Study questions on an antibody Fv and a WYL domain-containing protein

One histidine stands out on this target: aromatic and polar at once, it sits on a helix where both chains of the antibody meet it. The target is a WYL domain-containing protein from Planctomycetia, and the binder is an antibody Fv, a heavy and a light variable domain. Nothing here was tested at the bench: structures and binding effects alike are computed by a model.

Target sequence: MTIEFWPRRRKPRAAPKPKPRRQRRPKLPIRAGQAHQKLSQAIICGDHELASWLDLVVKQDLVIGPPDAVKDLRERLDAVMEPLPA
Starting binder, heavy then light: VH: QVQLVQSGAEVKKPGASVKVSCKASGYTSTTGAMHWVRQAPGQGLEWMGTILPVFDTTNYAQKFQGRVSMTRDTSTSTVYMELSSLRYEDTAVYYCARQELGRRKKKKKPSYLEFEYWGQGTLVTVSS VL: QSVLTQPASVSGSPGQSITISCTGTSSDIGNSKYVSWYQQHPGKAPKLMIYEVSKRPSGVSSRFSGSKSGNTASLTISGLQAEDEADYYCFSPANNNNHVFGGGTKLTVL

Computed backbone of the complex, before any changes:
């Protein structure tokens, strides 16, 4: 398990710049295991745009893999993404 | 309605560890992301890390890497935060806070209500 | 800088409007749709007042409003009342391991 961090920009600097805030969207179709990893990482890292996009991908059946793995991913996502009032 | 109930206050010596629990009660949903946020006396809010119980994944603030561990027990709707190698500056109130991720019927994007529900806080005092 | 910048304190009289600022970068405030604000009375847990920049949760008075311009988010409290005296924090998620709150603003109602 690896944790990333990003130091703030500083006027005097010799250190490399931090990595970009956003992760690239994976190409579709996406395998269930990769979707599981990227979705959970997007959520806990606060990448709300990527998390929202992956939520849509799962809802529209654009995930491939063993049926049990796809079902498990959908169930976990549905558990996290509760219905809100209008 | 979700309510978050935390374990009671603790007094610890420097070098010890503390484990604070946060149980969702009244409604069974502990399935969103749970954050831990601390507040030293007279100071602001400091984010420590996040656990996503359903995916069993964690993200820790760099400051706490190597000293913090967040775990869950889905059968009891409880998450835990353990902070080791305690120092005097770790004296603080420790809060669990639930990140609400929700879908709206007519929207393609979910809504993100960071920290809609908070536990009552747990005072941890590090003293000789 | 790992904290969003807020004034340390603001004050106002009952009935007036005040604004609390929260300044960051384009990546944490300017391009963010997810700025949130929290009210904290002494000895209490924080309470969510504003989410997604300008939306109010159920049960939060319409006297509280949020907005954003450039890299600065703002919380505006109109019709100031004694119970509004509290600490206020902004927050915006980072899409890395670096979530931060603002430094906090103490609001005094005179």
């Amino acid at each position: 398990m690896t944790i990333e961090f990003w130091p703030r920009r500083r006027k005097p600097r010799a250190a490399p710049k931090p990595k970009p805030r956003r992760q690239r969207r994976p190409k579709l179709p996406i395998r269930a295991g990769q979707a599981h990893q990227k979705l959970s990482q997007a959520i806990i890292c606060g990448d709300h745009e990527l998390a929202s996009w992956l939520d849509l991908v799962v809802k529209q059946d654009l995930v491939i893999g063993p049926p049990d793995a796809v079902k498990d991913l959908r169930e976990r996502l549905d558990a996290v993404m509760e219905p809100l009032p209008a | 309605q979700v309510q978050l109930v935390q374990s009671g206050a603790e007094v610890k010596k420097p070098g010890a560890s503390v484990k604070v629990s946060c149980k969702a009660s009244g409604y069974t949903s502990t399935t969103g992301a749970m954050h831990w946020v601390r507040q030293a006396p007279g100071q602001g809010l400091e984010w420590m890390g996040t656990i996503l119980p359903v995916f069993d994944t964690t993200n820790y603030a760099q400051k706490f890497q190597g000293r913090v561990s967040m775990t869950r027990d889905t059968s009891t709707s409880t998450v835990y935060m353990e902070l080791s190698s305690l120092r005097y500056e770790d004296t603080a109130v420790y809060y669990c806070a639930r990140q609400e991720l929700g879908r709206r019927k007519k929207k393609k994007k979910p809504s993100y209500l960071e920290f809609e529900y908070w536990g009552q806080g747990t005072l941890v005092t590090v003293s000789s | 800088q790992s904290v969003l910048t807020q004034p340390a304190s603001v004050s106002g009289s009952p009935g007036q409007s005040i604004t609390i600022s929260c300044t960051g970068t384009s990546s944490d405030i300017g391009n963010s749709k997810y700025v949130s604000w929290y009210q904290q009375h002494p000895g209490k847990a924080p309470k969510l007042m504003i989410y997604e920049v300008s939306k109010r949760p159920s049960g939060v008075s319409s006297r509280f409003s949020g907005s954003k311009s450039g890299n600065t988010a703002s919380l505006t409290i109109s019709g100031l009342q004694a119970e509004d005296e509290a600490d206020y924090y902004c927050f915006s998620p980072a899409n890395n391991n670096n979530h931060v709150f603002g430094g906090g603003t103490k609001l005094t109602v005179l």

Residues are counted straight along each chain. The histidine is target His48. In the starting model, heavy Tyr112 and Glu114 and light Tyr34 and Pro93 all touch it. Around it lie helix residues such as Ser40, Ile43, Glu49, Ser52 and Asp55, and beyond them a strand and loop running from Met81 to Pro85. Each mutant below is compared with the parent, the best design so far.

1. Q: Heavy Arg103 sits in CDR-H3. Does Arg103→Ser make the binder–target association less stable? A: Yes, the association is predicted to become much less stable, so the parent stays as it is. In the parent, Arg103 forms salt bridges with target Asp55 and Asp78, lies against Lys59 and Met81, and shares backbone hydrogen bonds with Glu82 and Leu84. The mutant has no confidently modelled interface, so its new contacts can't be read. A likely reason is charge: serine is small and neutral, and cannot pair with the two acids.

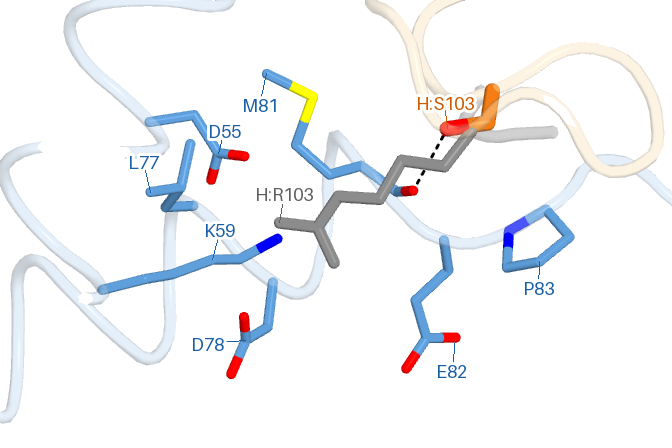
Heavy Arg103→Ser, with the old side chain in gray, the new one in orange, and target residues including Asp55, Lys59, Asp78 and Met81 in blue. The close-ups each come from a single predicted structure, whose polar contacts are dashed; some don't hold up in repeat predictions, and the text doesn't count them.

2. Q: Heavy Tyr112 is in CDR-H3 and light Asp28 is in CDR-L1. Does the heavy Tyr112→Leu / light Asp28→Tyr variant hold on to the target more tightly? A: Seemingly not; its grip is predicted to loosen greatly, and neither swap is kept. Tyr112 lies against target His48 and hydrogen-bonds to Ser52, while Asp28 has no steady contact with the target. The model cannot place this mutant with confidence. Leucine lacks tyrosine's ring and its polar group, which may matter beside His48, but the two swaps came together and neither can be blamed alone.

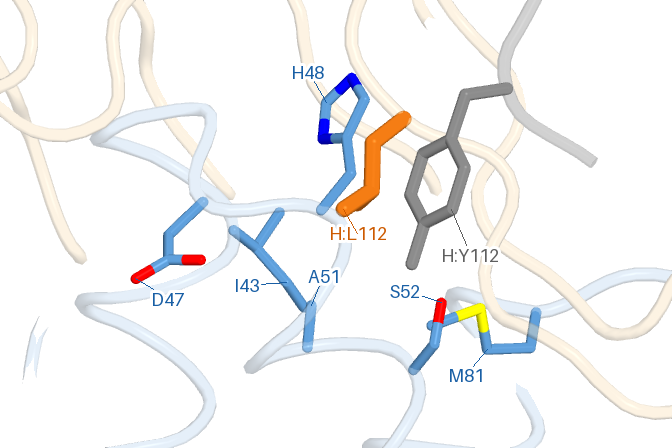
Heavy Tyr112→Leu laid onto the earlier design's pose, with target His48, Ala51, Ser52 and Met81 among the residues drawn.

3. Q: Is heavy Tyr112→Phe, at the same CDR-H3 position, harmful or helpful? A: Neither, apparently; predicted binding is about the same, and the parent keeps its tyrosine. Phe112 still packs against target His48 but gives up the hydrogen bond to Ser52. Nearby, heavy Lys109 also loses its packing on Ser52. The inference is that the aromatic ring counts for more here than the tyrosine's polar group.

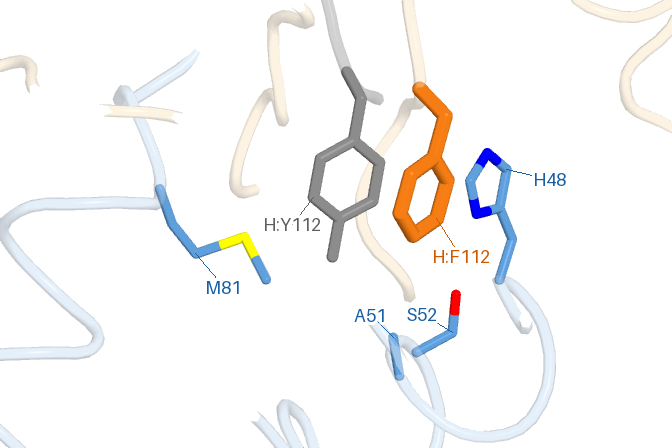
Heavy Tyr112→Phe, with target His48, Ala51, Ser52 and Met81 drawn.

4. Q: Heavy Leu101 is in CDR-H3, facing the target's greasy patch. Could you possibly give me your verdict on Leu101→Ile: a help, a hindrance, or neither for binding the target? A: A help, by the model's prediction, and a plain one; isoleucine joins the parent. Leu101 packs on target Ile43, Val80 and Met81, and pairs backbone to backbone with Glu82. Ile101 keeps the Glu82 pairing and the Met81 contact but loses steady packing on Ile43 and Val80. The contacts therefore don't explain the gain.

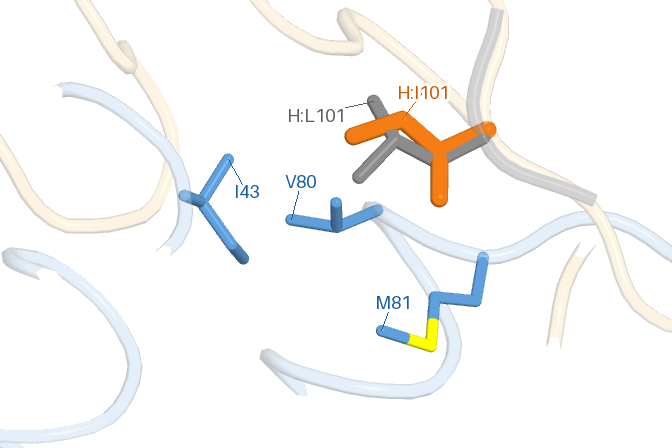
Heavy Leu101→Ile, with target Ile43, Val80 and Met81 drawn.

5. Q: Light Tyr34 is in CDR-L1. Does Tyr34→Thr make the binder–target association less stable? A: Yes, the association is predicted to become much less stable, and the parent is unchanged. Tyr34 packs on target His48 and hydrogen-bonds to Glu49; Thr34 has only a faint contact with His48. The whole pose also shifts: heavy Asn59 loses its hydrogen bond to the backbone of Ile44, while heavy Tyr27 gains packing on Pro85. Threonine is probably too small, and lacks the ring, to fill tyrosine's place.

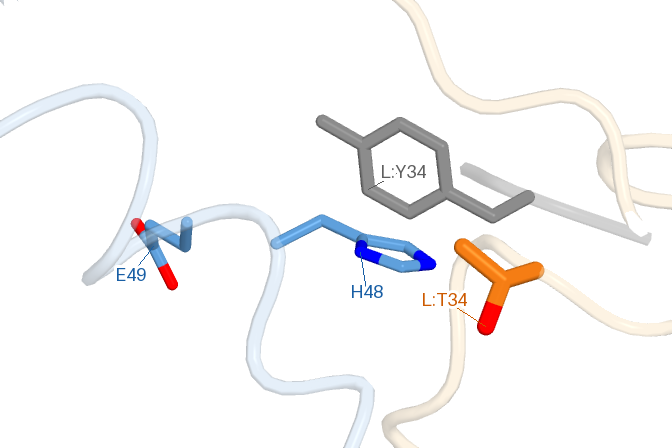
Light Tyr34→Thr, with target His48 and Glu49 drawn.

6. Q: Heavy Lys109 is in CDR-H3, close to an acidic residue of the target. Does the Lys109→Pro variant hold on to the target more tightly? A: Seemingly not; its grip is predicted to loosen greatly, and lysine stays in the parent. Lys109 makes a salt bridge with target Glu49 and packs on Ser52. Pro109 packs on His48 instead, and the pose shifts, costing heavy Arg98 its salt bridge with Glu82. Proline carries no charge to answer Glu49, which probably accounts for part of the loss.

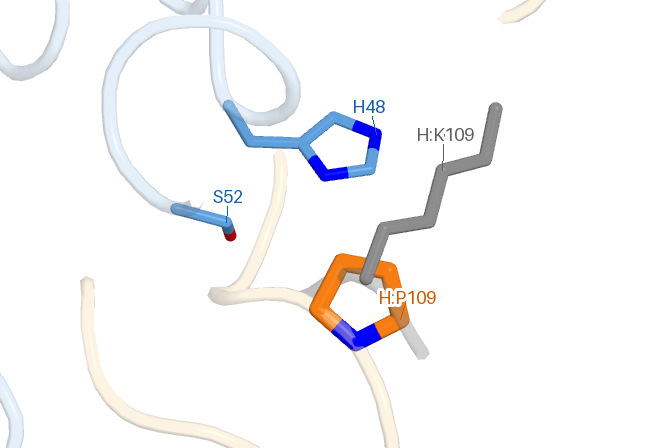
Heavy Lys109→Pro, the old binder laid onto the new pose, with target His48 and Ser52 drawn.

7. Q: Heavy Val54 is in CDR-H2 and heavy Arg98 in CDR-H3. Is Val54→Pro / Arg98→Leu harmful or helpful? A: Harmful, apparently, and the predicted loss is large; the parent keeps both original residues. Val54 uses its backbone to hydrogen-bond with target Arg76 and packs on Arg76, Ala79 and Val80. Arg98 forms a salt bridge with Glu82, which neutral leucine cannot do. The model finds no dependable pose for the mutant, and this pairing alone cannot divide the blame.

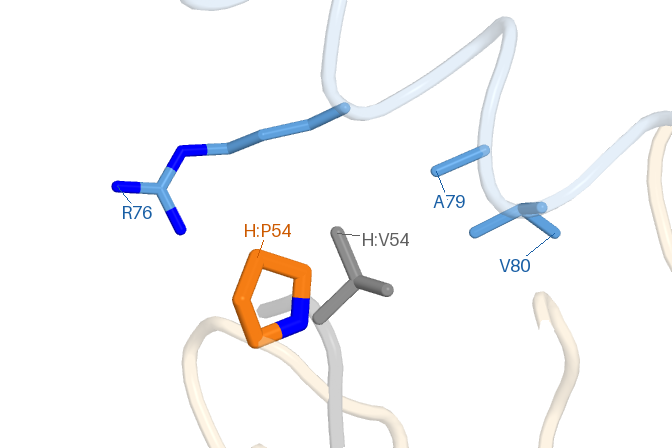
Heavy Val54→Pro laid onto the earlier design's pose, with target Arg76, Ala79 and Val80 drawn.

8. Q: Heavy Phe55 is in CDR-H2, set among several target side chains. Could you possibly give me your verdict on Phe55→Glu: a help, a hindrance, or neither for binding the target? A: A hindrance, the model predicts, and a large one; phenylalanine remains in the parent. Phe55 packs on target His36, Ser40, Leu73, Arg76 and Val80. With glutamate, no confident interface is left to inspect. The swap trades an aromatic ring for a charged group, which probably sits poorly near Leu73 and Val80, even with basic Arg76 close by.

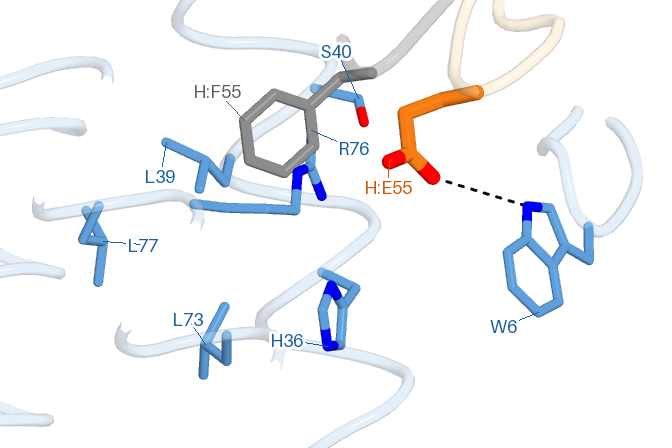
Heavy Phe55→Glu, with target His36, Ser40, Leu73, Arg76 and others nearby drawn.

9. Q: Does heavy Phe55→Met, at the same CDR-H2 position, make the binder–target association less stable? A: Yes, the association is predicted to become much less stable, and the parent stands. Met55 still packs on target His36, Ser40 and Arg76, adds Leu39, and gains a hydrogen bond from its backbone to His36. It loses Leu73 and Val80, however, and the pose shifts, so that heavy Asn59 drops its bond to the backbone of Ile44. Methionine is greasy but has no ring, which suggests that avoiding charge is not enough here.

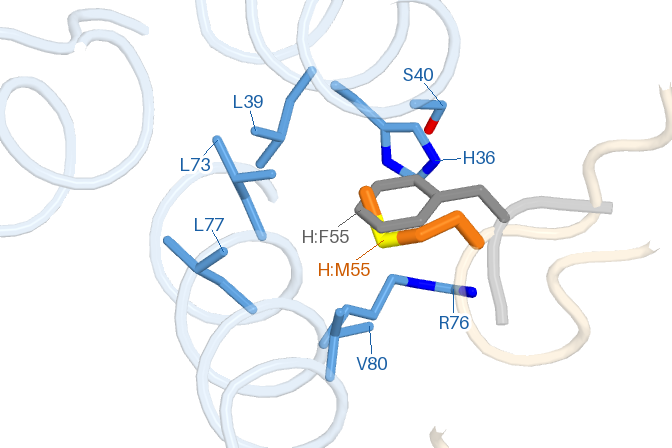
Heavy Phe55→Met, with target His36, Leu39, Leu73, Arg76 and Val80 among the residues drawn.

10. Q: Heavy Pro110 is in CDR-H3, above target Ser52. Does the Pro110→Leu variant hold on to the target more tightly? A: Seemingly yes; the prediction is plainly better, and leucine is carried forward. Both residues pack on target Ser52, Asp55 and Met81, but Leu110 adds a hydrogen bond from its backbone to Ser52. Elsewhere heavy Gly32 gains a backbone pairing with Val80 and heavy Lys108 reaches Leu56, while heavy Tyr112 loses its bonds to Ser52. The new bond at position 110 may be part of the gain.

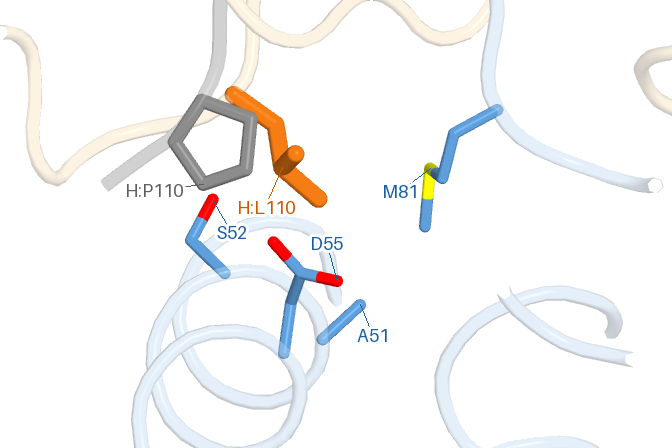
Heavy Pro110→Leu, with target Ala51, Ser52, Asp55 and Met81 drawn.

11. Q: Heavy Leu52 is in CDR-H2 and light Asn95 in CDR-L3. Is heavy Leu52→Tyr / light Asn95→Gly harmful or helpful? A: Harmful, apparently, with a large predicted loss; neither swap enters the parent. Leu52 packs on target Ser40, Ile43 and Val80, whereas Asn95 only grazes Cys45, Gly46 and Asp47. The mutant's pose is too uncertain to read. Tyrosine may be too bulky for leucine's place, but the glycine swap was made at the same time, so the cause stays open.

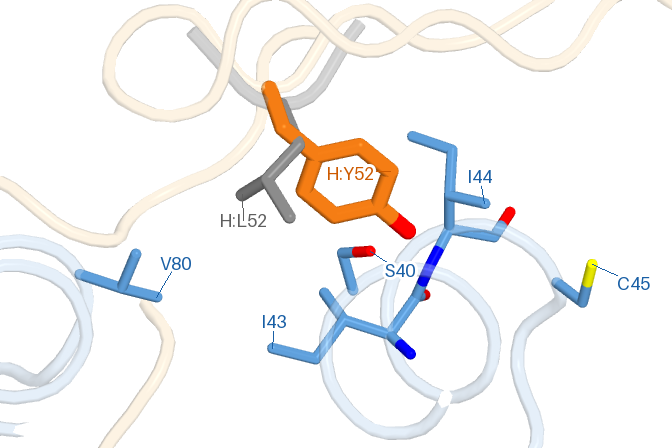
Heavy Leu52→Tyr laid onto the earlier design's pose, with target Ser40, Ile43, Ile44, Cys45 and Val80 drawn.

12. Q: Heavy Thr31 is in CDR-H1 and heavy Tyr112 in CDR-H3. Could you possibly give me your verdict on Thr31→Lys / Tyr112→Phe: a help, a hindrance, or neither for binding the target? A: A help, by prediction, and a plain one; both swaps join the parent. Thr31 touches the target only lightly, while Lys31 hydrogen-bonds to the backbone of Asp78, Ala79 and Met81. Phe112 keeps its packing on His48 but loses tyrosine's bond to that residue's backbone. Since Tyr112→Phe alone was neutral in an earlier parent, the longer lysine probably brings most of the gain, though this pair doesn't prove it.

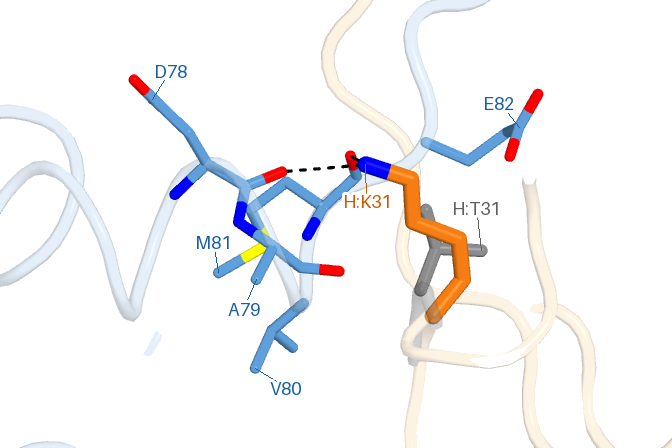
Heavy Thr31→Lys, with target Asp78, Ala79, Val80, Met81 and Glu82 drawn.

13. Q: Does heavy Phe112→Tyr, which restores the earlier CDR-H3 residue, make the binder–target association less stable? A: No, stability is predicted to be about the same, and the parent keeps phenylalanine. Tyr112 regains a hydrogen bond to the backbone of target His48 and still packs on it, and light Asn95 picks up a contact with Arg22. Neither addition shifts the prediction noticeably. This fits the idea that the ring, common to both residues, does the main work.

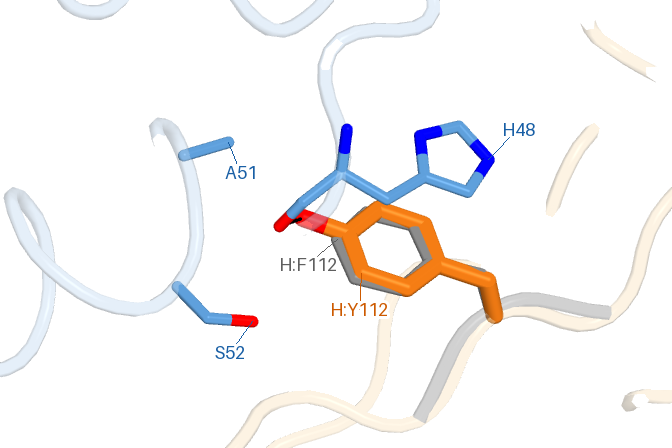
Heavy Phe112→Tyr, the old binder laid onto the new pose, with target His48, Ala51 and Ser52 drawn.

14. Q: Does the heavy Phe112→Thr variant, changed at that same position, hold on to the target more tightly? A: Seemingly not; its grip is predicted to loosen greatly, and Phe112 stays. Thr112 still packs on target His48, and the one other listed loss is heavy Arg103's packing on Lys59. So the contact list looks milder than the outcome. The likeliest reason is that threonine, small and without a ring, covers His48 less well.

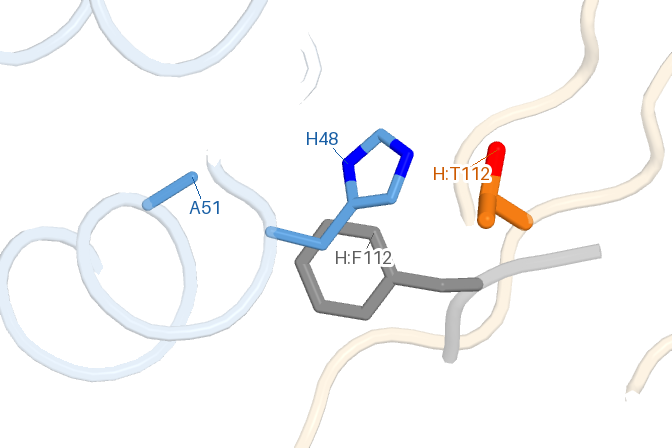
Heavy Phe112→Thr, with target His48 and Ala51 drawn.

15. Q: Is heavy Val54→Pro, made alone in CDR-H2, harmful or helpful? A: Harmful, apparently, and the predicted loss is large; valine remains in the parent. Val54 offers a backbone hydrogen bond to target Arg76 and packs on Arg76, Ala79 and Val80. Again the model gives no trustworthy pose, so which of these contacts fails is unknown. What the mutant does show is that proline here is enough for a large predicted loss, without any change at Arg98.

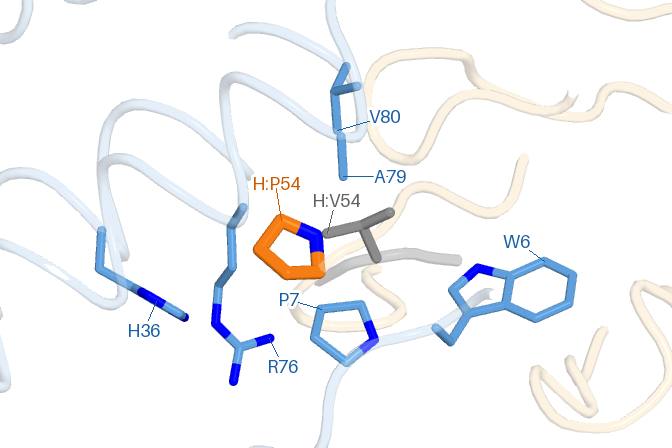
Heavy Val54→Pro laid onto the earlier design's pose, with target His36, Arg76, Ala79 and Val80 among the residues drawn.

16. Q: Heavy Leu110 and Leu113 are both in CDR-H3. Could you possibly give me your verdict on Leu110→Ile / Leu113→Asn: a help, a hindrance, or neither for binding the target? A: A hindrance, by prediction, and a plain one; the parent keeps both leucines. Ile110 holds every contact Leu110 had, including the backbone bond to target Ser52, and adds Ala51. Leu113 grazes Leu84, and Asn113 has no steady contact. Farther off, heavy Thr30 loses its bond to the backbone of Ala79. The contacts don't settle which swap is to blame.

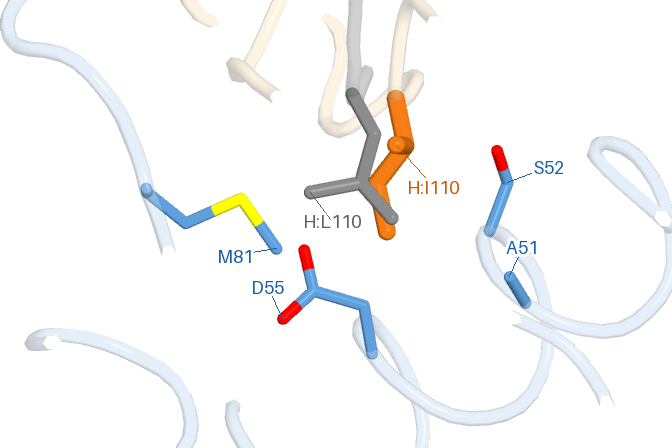
Heavy Leu110→Ile, with target Ala51, Ser52, Asp55 and Met81 drawn.

17. Q: Does heavy Ile101→Leu, which brings back the starting CDR-H3 residue, make the binder–target association less stable? A: No, stability is predicted to be about the same, and the parent keeps isoleucine. Either residue packs on target Ile43 and Met81 and pairs backbone to backbone with Glu82. The two are similar in size and equally greasy, which probably explains the tie. The earlier gain from isoleucine may therefore have depended on the parent of that moment.

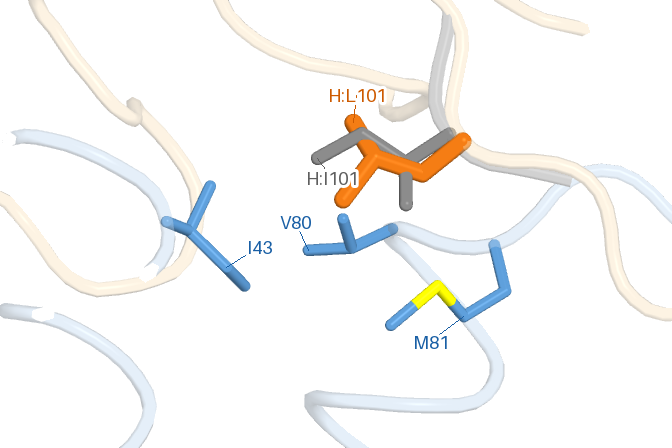
Heavy Ile101→Leu, with target Ile43, Val80 and Met81 drawn.

18. Q: Heavy Asp56 is in CDR-H2 and heavy Leu110 in CDR-H3. Does the Asp56→Ala / Leu110→Lys variant hold on to the target more tightly? A: Seemingly not; its grip is predicted to loosen greatly, and neither swap is kept. Position 56 has no steady target contact before or after. Lys110 gains a salt bridge with target Asp55 but loses Met81 and the backbone bond to Ser52, and the pose shifts. The new charge pair apparently doesn't make up for the losses, though the alanine swap may contribute.

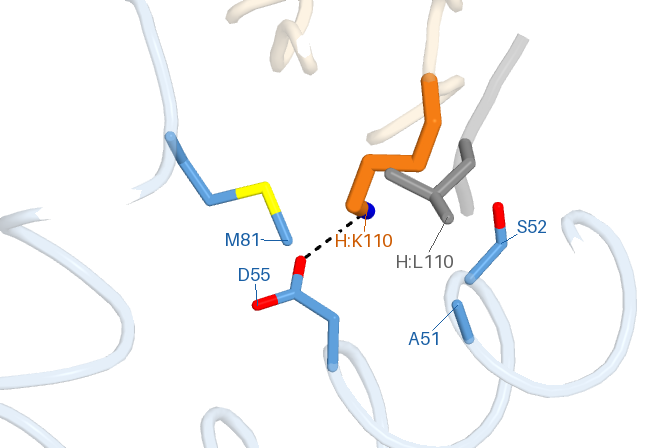
Heavy Leu110→Lys, with target Ala51, Ser52, Asp55 and Met81 drawn.

The best design overall is the parent that came out of mutant 12. It differs from the start by four heavy-chain swaps, Thr31→Lys / Leu101→Ile / Pro110→Leu / Tyr112→Phe, and is predicted to bind far better than the start, with a confidently modelled interface.

Final binder, heavy then light: VH: QVQLVQSGAEVKKPGASVKVSCKASGYTSTKGAMHWVRQAPGQGLEWMGTILPVFDTTNYAQKFQGRVSMTRDTSTSTVYMELSSLRYEDTAVYYCARQEIGRRKKKKKLSFLEFEYWGQGTLVTVSS VL: QSVLTQPASVSGSPGQSITISCTGTSSDIGNSKYVSWYQQHPGKAPKLMIYEVSKRPSGVSSRFSGSKSGNTASLTISGLQAEDEADYYCFSPANNNNHVFGGGTKLTVL

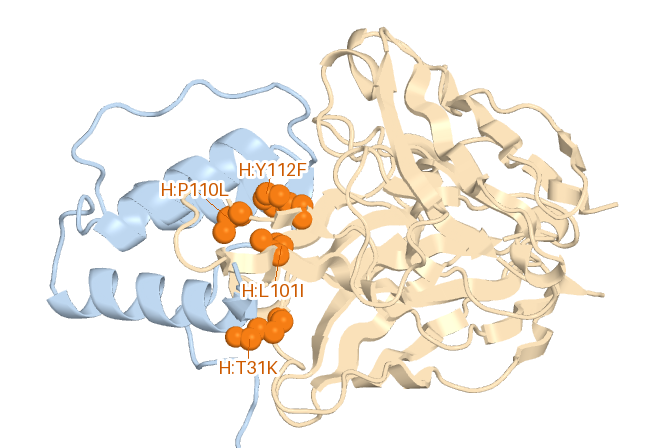
The whole final complex, with the target in pale blue, the binder in pale orange, and the side chains that differ from the start as orange spheres.

What does this target want from a binder? The predictions favor an aromatic residue at heavy 112 against target His48: phenylalanine and tyrosine are about equal, threonine fares far worse, and so does leucine, though it was tried only with a second swap. Light Tyr34 supports the same histidine and reaches Glu49; threonine cannot replace it.

Heavy 55 favors phenylalanine, since both charged glutamate and greasy methionine fall far behind. Next to it, valine suits position 54 and proline does not. Leucine at 52 looks worth keeping, though tyrosine was tried there only alongside a light-chain swap.

Basic side chains suit the places where the target is acidic: Arg103 by Asp55 and Asp78, and Lys109 by Glu49. Lysine at 31, reaching the backbone around Ala79, probably helps too, though it was tried only together with Phe112.

At heavy 110, leucine is favored over proline. Isoleucine and lysine did worse there, each with a partner swap that may share the blame. At 101, leucine and isoleucine both serve.

The things to avoid are proline at 54 or 109, loss of the ring at 55 or 112, and loss of the positive charge at 103.